Design review of a minibinder against an Xcc1710-like domain-containing protein

Target, from a Gammaproteobacteria bacterium: MKETYNSLIESVGSGKIQYQGKWYEESLIIGIDKIIYPWKHPGVADLEVSDFESAFEGNTEVILLGTGRKQVFPDTHLVTKILKRGVGIEVMDSKSACRTFNLLVSEYRRPLAMLMLE

Starting binder, 71 residues: SKNKFLKKQLKEKKKESRKNLKKMKKLRKKVKKGGLSKEEMDEVLAEMLKVNTALKKNDPAILALDDLINQ

Predicted structure:
């Protein structure tokens, strides 16, 4: 049994997730020790480095950018700018991001899941 | 058995991810410390991109192996 049990994302439904006994129906950011809800963001193509400030303010090791039902890649220059701030980034659909978050937490890593709910 | 083989592959993939995360941590320290020339920053960013790409490929493989083991 994992010691960080209450840090796991428990459900990913159509357009919503369950985390720590609560349902979230809008885009949100979940870290080890923070939740930002709702997360207001533009579409993936219009993301800017400033949209990731919550990742830069703590000990986040990797951003898990969940782009909704399907994977949508942001501009390559954005990835470089985020890496320049010292944080990794992985882009995937939001269901995969939730599952990856749970996996990385179980490995005692510090992911920040930035989840676009579609 | 199939399950034993999959668990071995999962362990190896997790080890690769831990190694890449250590490398990224060292690169982050260089960036956060500051004082890098433009050329030094470009070199660090190129390496960070390489490491990030390796992690990006490896994490889905770990998830897929975990799914297969827990079916």
């Amino acid at each position: 049994m994992k010691e960080t049990y209450n840090s796991l994302i428990e459900s990913v439904g159509s357009g919503k997730i369950q985390y720590q006994g609560k349902w979230y129906e809008e885009s949100l950011i979940i870290g080890i020790d923070k939740i930002i809800y709702p997360w207001k963001h533009p579409g993936v193509a219009d993301l800017e480095v400033s949209d990731f400030e919550s990742a830069f303010e703590g000990n986040t090791e990797v951003i898990l950018l969940g782009t909704g039902r399907k994977q949508v890649f942001p501009d390559t220059h954005l990835v470089t700018k985020i890496l320049k701030r010292g944080v990794g980034i992985e882009v995937m659909d939001s269901k995969s991001a939730c599952r990856t978050f749970n996996l990385l937490v179980s490995e005692y890593r510090r992911p920040l899941a930035m989840l676009m709910l579609e | 058995s199939k399950n034993k083989f999959l668990k071995k592959q999962l362990k190896e993939k997790k080890k690769e991810s831990r190694k890449n995360l250590k490398k990224m941590k060292k690169l982050r320290k260089k960036v956060k410390k500051g004082g890098l020339s433009k050329e030094e920053m470009d070199e660090v960013l190129a390496e960070m991109l390489k490491v990030n790409t390796a992690l990006k490929k490896n994490d889905p493989a770990i998830l897929a192996l975990d799914d297969l083991i827990n079916q």

The site ran from a target helix bearing Thr80, Leu83 and Lys84, along the strand from Gly86 to Val91, to a second helix bearing Arg99 and Leu103, with Glu61, Glu107 and Arg109 at its margins. Both binder helices lay against this surface.

All structures and outcomes here were computed, not measured, and each effect on binding reflects how a predictive model rated the variant's interface. Every trial was made on, and compared with, the best design so far, called the template.

Trial 1 combined R18K, L45M and D59K. Binder Arg18 had formed a salt bridge with target Glu107, Leu45 had rested on target Thr80, Leu83 and Lys84, and Asp59 had sat against the like-charged target Glu90. The predicted effect was negative. The variant could not be placed reliably, so any benefit from reversing the charge beside Glu90 remained unknown.

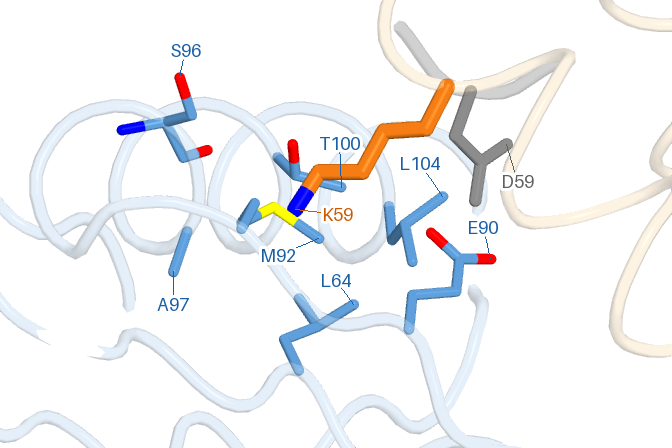
D59K overlaid on the template's pose near target Glu90, with the old side chain gray, the new one orange and target residues blue. Only one of the repeated predictions is pictured each time, with dashes for its possible hydrogen bonds; the text goes by what most predictions agree on, which may be fewer bonds.

Trial 2 made K14E, R28M and D59L. Binder Lys14 had paired with target Glu107, Arg28 had hydrogen-bonded to the target backbone at Glu61 and Gly86, and Asp59 had touched target Glu90. The prediction was negative, and the binding position uncertain. Charge repulsion at Glu107 or methionine's inability to donate hydrogen bonds may have contributed.

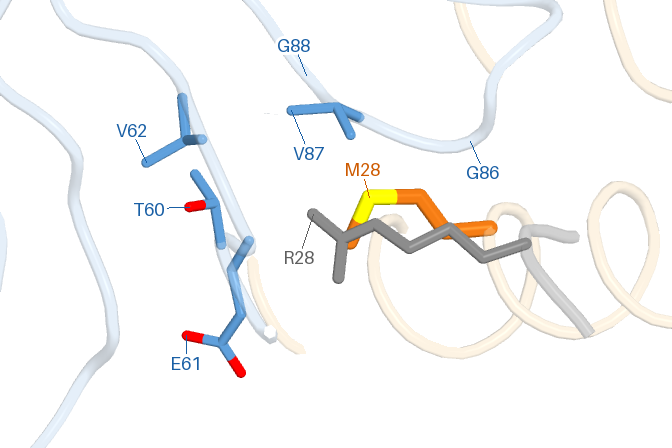
R28M beside target Glu61 and Gly86.

Trial 3 introduced L55K where the binder's leucine had only grazed target Glu90. Its predicted effect was strongly negative, and no dependable complex emerged. So slight a contact does not explain the loss.

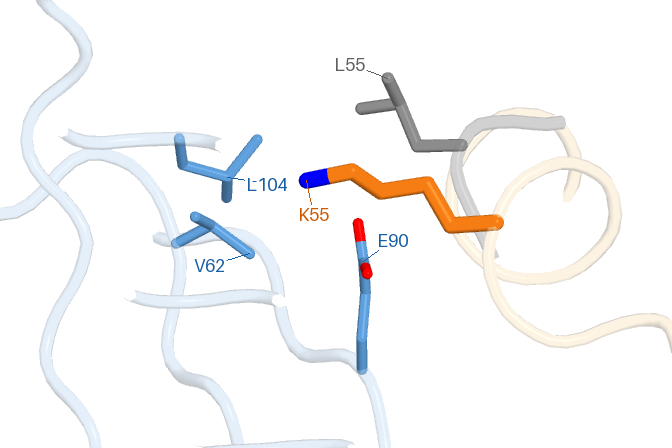
L55K on the template's pose, near target Val62, Glu90 and Leu104.

Trial 4 joined L45F, L55T and D67T. These binder positions had respectively met the target's Leu83 patch, brushed its Glu90 and formed a salt bridge with its Arg99. The predicted effect was strongly negative. Without a reliable placement, crowding by phenylalanine and loss of the charge pair were only possible causes.

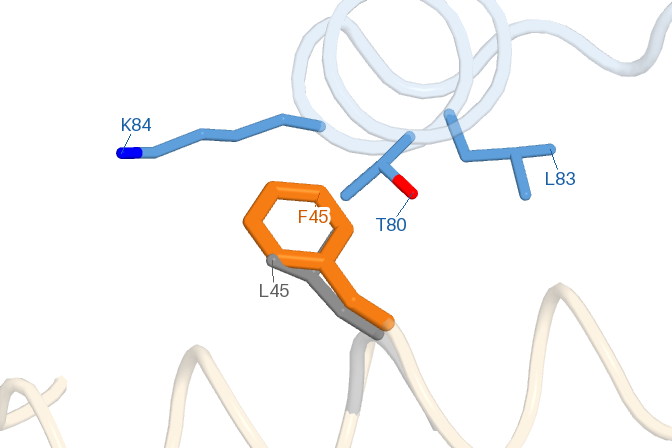
L45F on the template's pose, near target Thr80, Leu83 and Lys84.

Trial 5 tested K32V, at a binder lysine with no lasting target contact. The predicted effect was neutral, and the template was kept. Valine also stayed clear of the target, which probably explains the tolerance, although binder Arg28 lost its hydrogen bond to target Glu61.

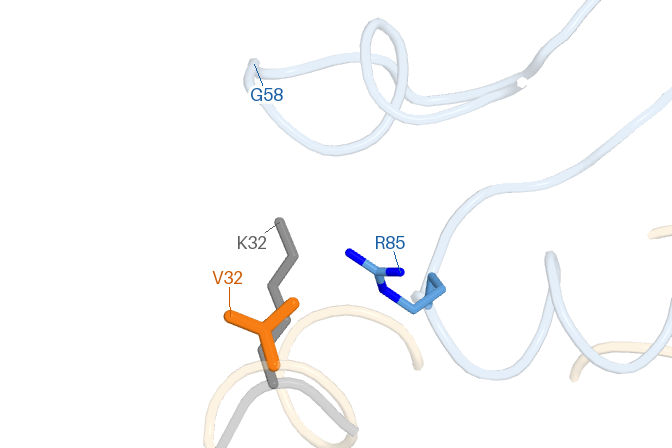
K32V with target Gly58 and Arg85.

Trial 6 comprised R28I, A46K and D67E. Binder Arg28 had bonded to the target backbone and Asp67 had paired with target Arg99, while Ala46 had no regular partner. Together they had a negative predicted effect and left the complex ill-defined. Isoleucine cannot replace arginine's hydrogen bonds, but its share was not isolated.

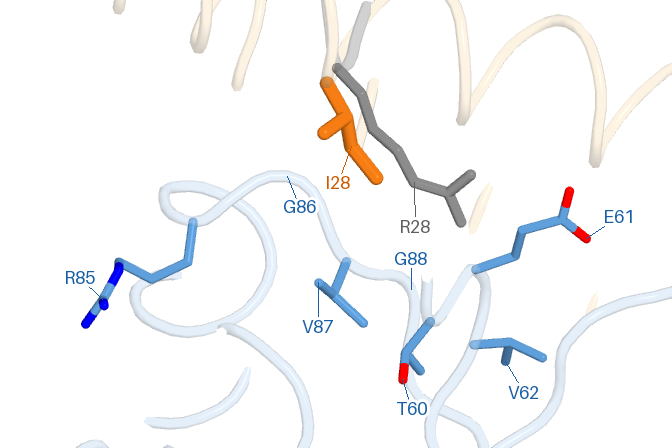
R28I on the template's pose, near target Glu61 and Gly86.

In trial 7, K14Y, L55P and I62W replaced binder residues that had touched target Glu107, Glu90 (faintly) and Leu103, respectively. A strongly negative prediction followed, with no trustworthy arrangement of the chains. Proline may have disrupted the second helix, though either aromatic could also have mattered.

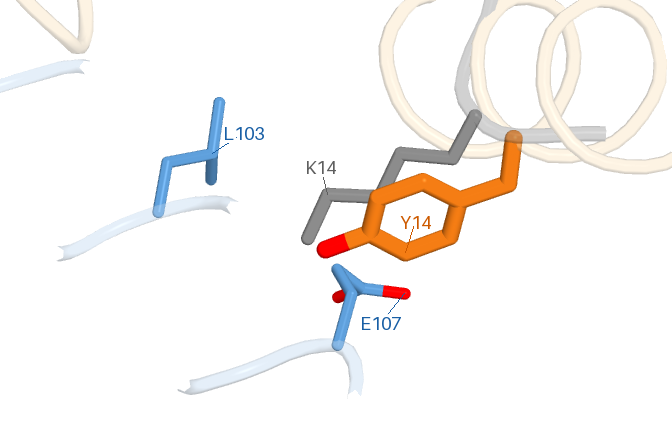
K14Y on the template's pose, near target Leu103 and Glu107.

Trial 8 made K32L, M48R and N52Y. Binder Lys32 had been free, Met48 had covered target Leu83 and Gly86, and Asn52 had touched Leu83 while hydrogen-bonding to the backbone of target Ile89. The predicted effect was strongly negative, and placement was uncertain. Added charge and bulk plausibly suited this close, largely nonpolar contact poorly.

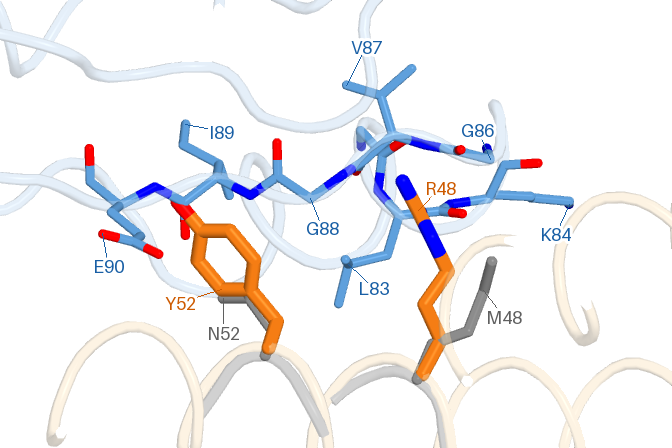
N52Y and M48R on the template's pose, near target Leu83, Gly86 and Ile89.

Trial 9, K14G, removed the binder side chain that had lain against target Glu107 in a salt bridge. The predicted effect was strongly negative, leaving no reliable complex. The lost charge pair, glycine's tendency to loosen helices, or both could account for it.

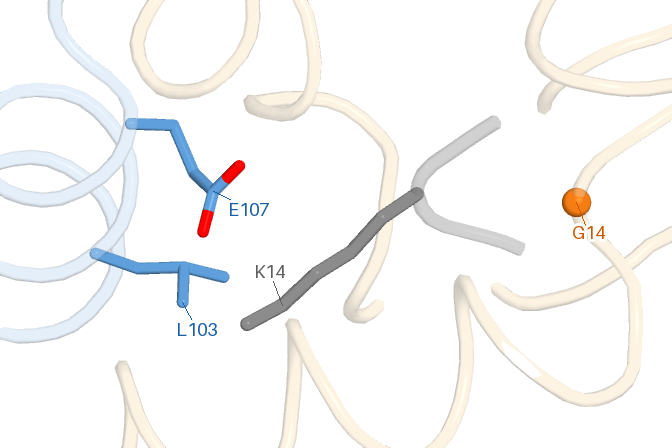
K14G on the template's pose, near target Leu103 and Glu107.

Trial 10 combined R18E, R28V and N52S. Binder Arg18 had paired with target Glu107, while Arg28 and Asn52 had bonded to the target backbone. The prediction came out strongly negative, with no settled binding position. Disturbing these polar contacts together may have been too costly.

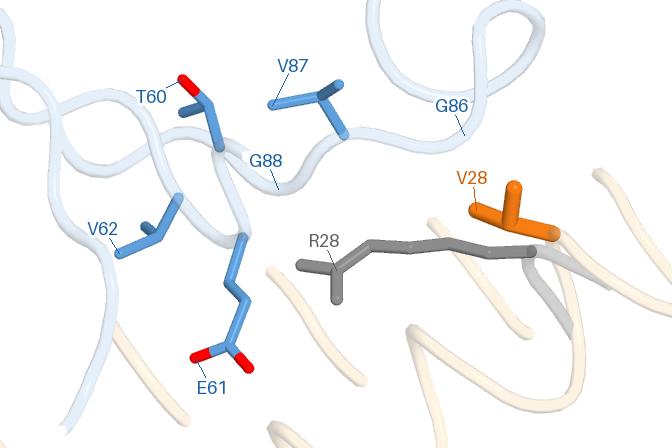
R28V on the template's pose, near target Glu61 and Gly86.

Trial 11 brought in R28G, M48I and I62V, at binder positions that had respectively engaged the target's backbone, its Leu83 patch and its Leu103. Their predicted effect was strongly negative. New contacts could not be assigned, but shorter or differently branched side chains may have covered the site less well.

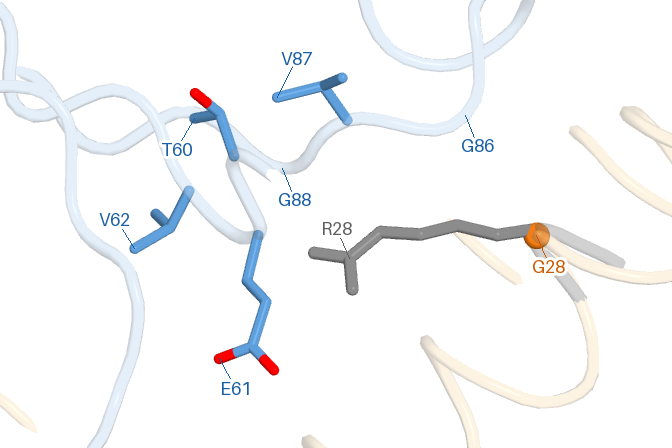
R28G on the template's pose, near target Glu61 and Gly86.

Trial 12 applied D59P to the binder aspartate beside target Glu90. The predicted effect was strongly negative, and the binder had no clear placement. Proline removed a charge repulsion but probably distorted the helix.

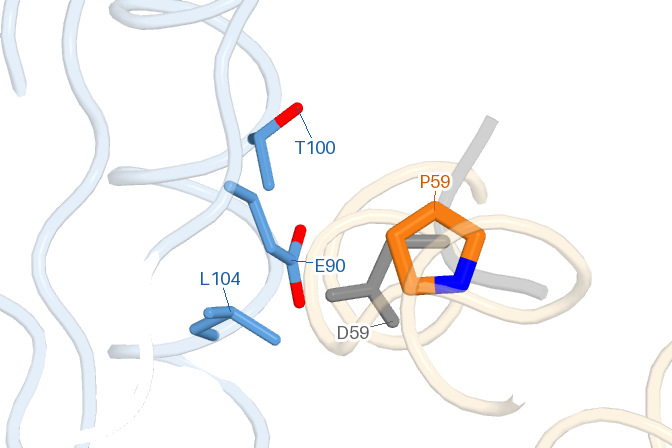
D59P on the template's pose, near target Glu90, Thr100 and Leu104.

Trial 13 made K56Q, at a binder lysine that had scarcely reached target Glu90. The predicted effect was strongly positive, and this variant became the template. Gln56 lay against target Glu90 and Val91 and hydrogen-bonded to the Val91 backbone, suggesting that a neutral amide suits this exposed strand. Binder Lys14 and Arg18 lost their salt bridges to target Glu107, so those pairs appeared dispensable in this variant.

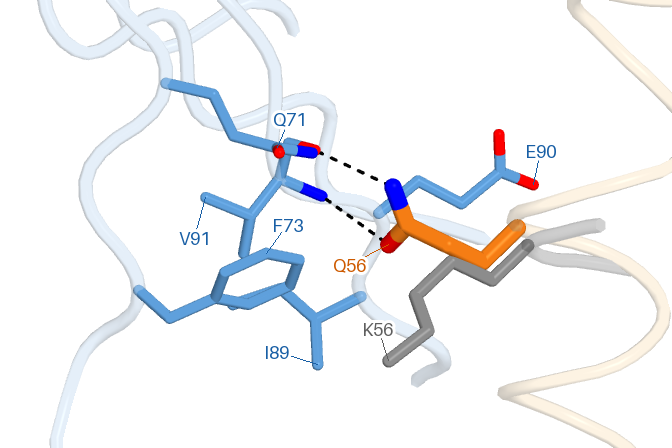
K56Q beside target Glu90 and Val91.

Trial 14 tested N52Y alone, replacing the binder asparagine that had met target Leu83 and the Ile89 backbone. Its predicted effect was strongly negative, with no credible complex. Tyrosine was probably too large to fit there and preserve the hydrogen bond.

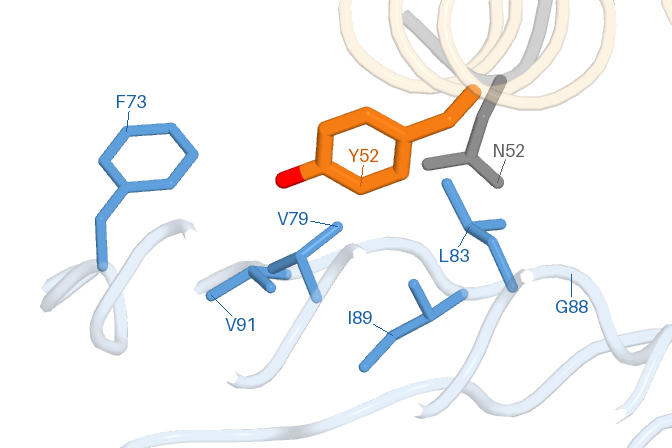
N52Y beside target Leu83 and Ile89.

Trial 15 introduced M24F in the binder's first helix, where methionine had lightly touched target Leu83. The prediction was positive, and the mutation joined K56Q in the template. Phe24 pressed against target Leu83, Val87 and Gly88, its flat ring plausibly filling the space above the glycine. The gain came even though binder Arg28 lost its hydrogen bonds to the target backbone.

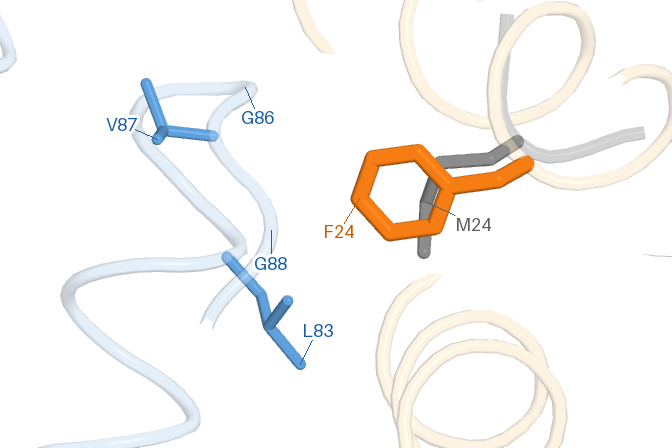
M24F beside target Leu83, Val87 and Gly88.

Trial 16 made L45R, at a binder leucine then resting on target Thr80 and Lys84. A strongly negative predicted effect resulted. Arginine reached the same residues but put a positive charge near Lys84, and binder Val31 lost contact with that lysine. Repulsion in place of nonpolar packing was the likely cause.

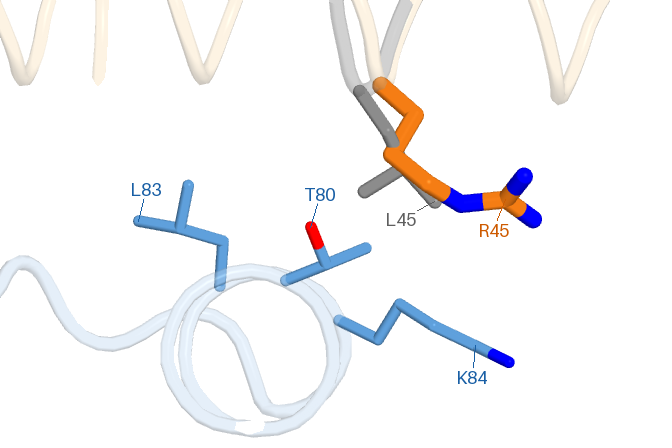
L45R beside target Thr80 and Lys84.

In trial 17, Q56V replaced the binder glutamine that had touched target Glu90 and bonded to the Val91 backbone. The predicted effect was negative. Valine kept the Glu90 contact but lacked the hydrogen bond, which supports that bond's importance. Salt bridges formed elsewhere, to target Glu107 and Glu61, evidently did not compensate.

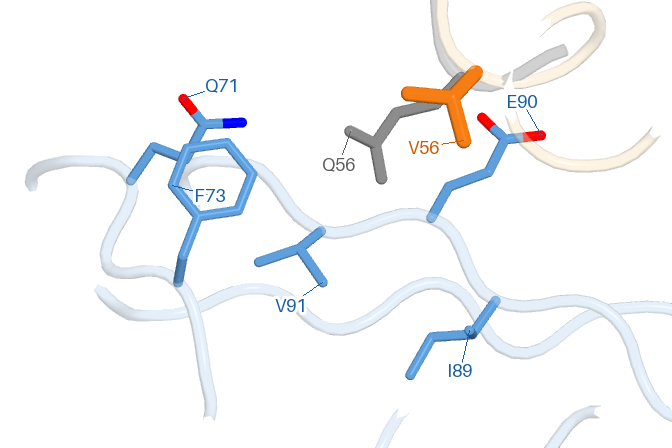
Q56V beside target Glu90 and Val91.

Trial 18 combined K25R, L63E and D66Y. Binder Lys25 had skimmed target Glu61, Leu63 had leaned on target Arg99 and Leu103, and Asp66 had no consistent contact. The predicted effect was positive, and all three entered the template. Arg25 formed a salt bridge with Glu61, Glu63 kept the earlier packing while pairing with Arg99, and Tyr66 settled on Leu103. Better charge matching and wider nonpolar coverage may both have helped, but no mutation was tested separately.

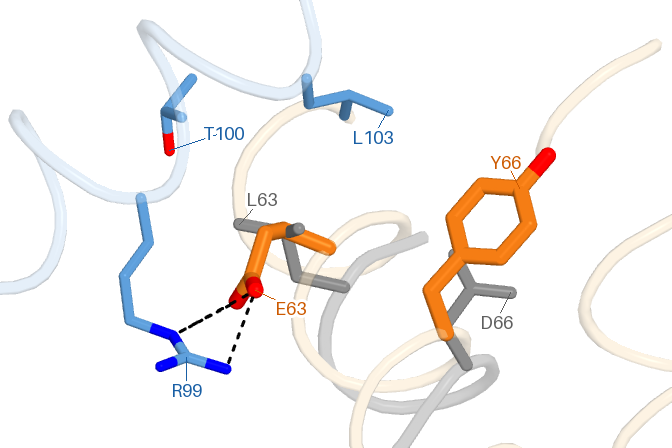
L63E and D66Y beside target Arg99 and Leu103.

Trial 19 tested R28P, at the binder arginine that now lay on target Gly86 and again bonded to its backbone. The predicted effect was strongly negative, and the variant could not be positioned with confidence. Proline cannot make that bond and probably bent the first helix.

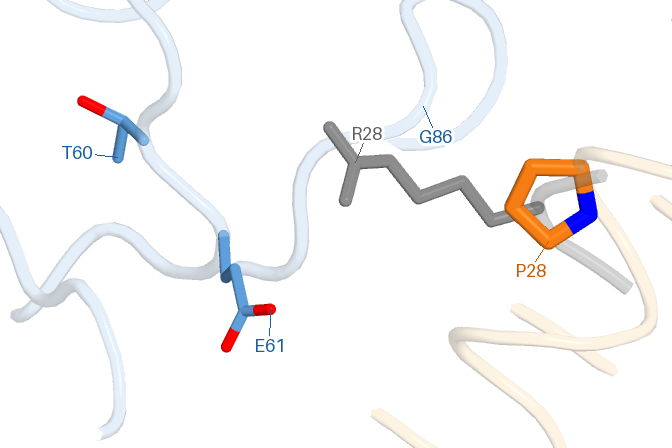
R28P on the template's pose, near target Glu61 and Gly86.

The best design came from trial 18 and carried M24F, K25R, K56Q, L63E and D66Y. Its interface was confidently modelled, and the predicted effect relative to the start was strongly positive.

Final sequence: SKNKFLKKQLKEKKKESRKNLKKFRKLRKKVKKGGLSKEEMDEVLAEMLKVNTALQKNDPAIEALYDLINQ

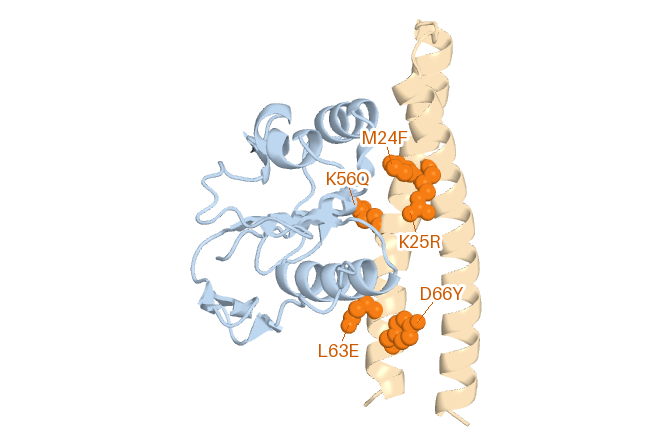
The final complex, with the target pale blue, the binder pale orange and side chains changed from the start as orange spheres.

The predictions favor a binder that meets the target's strand with amides, Asn52 bonding to the backbone of target Ile89 and Gln56 to that of Val91. Around target Leu83 they favor nonpolar side chains: an aromatic ring at binder position 24, alongside Leu45, Met48 and Leu49. Single mutations support the choices at 24, 45, 52 and 56. With less direct support, they favor binder arginines at 25 and 28 facing target Glu61 and Gly86, acids at 63 and 67 facing target Arg99, and Ile62 and Tyr66 over target Leu103.

On the binder, the predictions argue against positive charge at 45 or 55, a bulky ring at 52, valine in place of Gln56, and proline or glycine at the helical positions tried. Salt bridges to target Glu107 may have mattered in the starting design, but the best predicted interface did without them.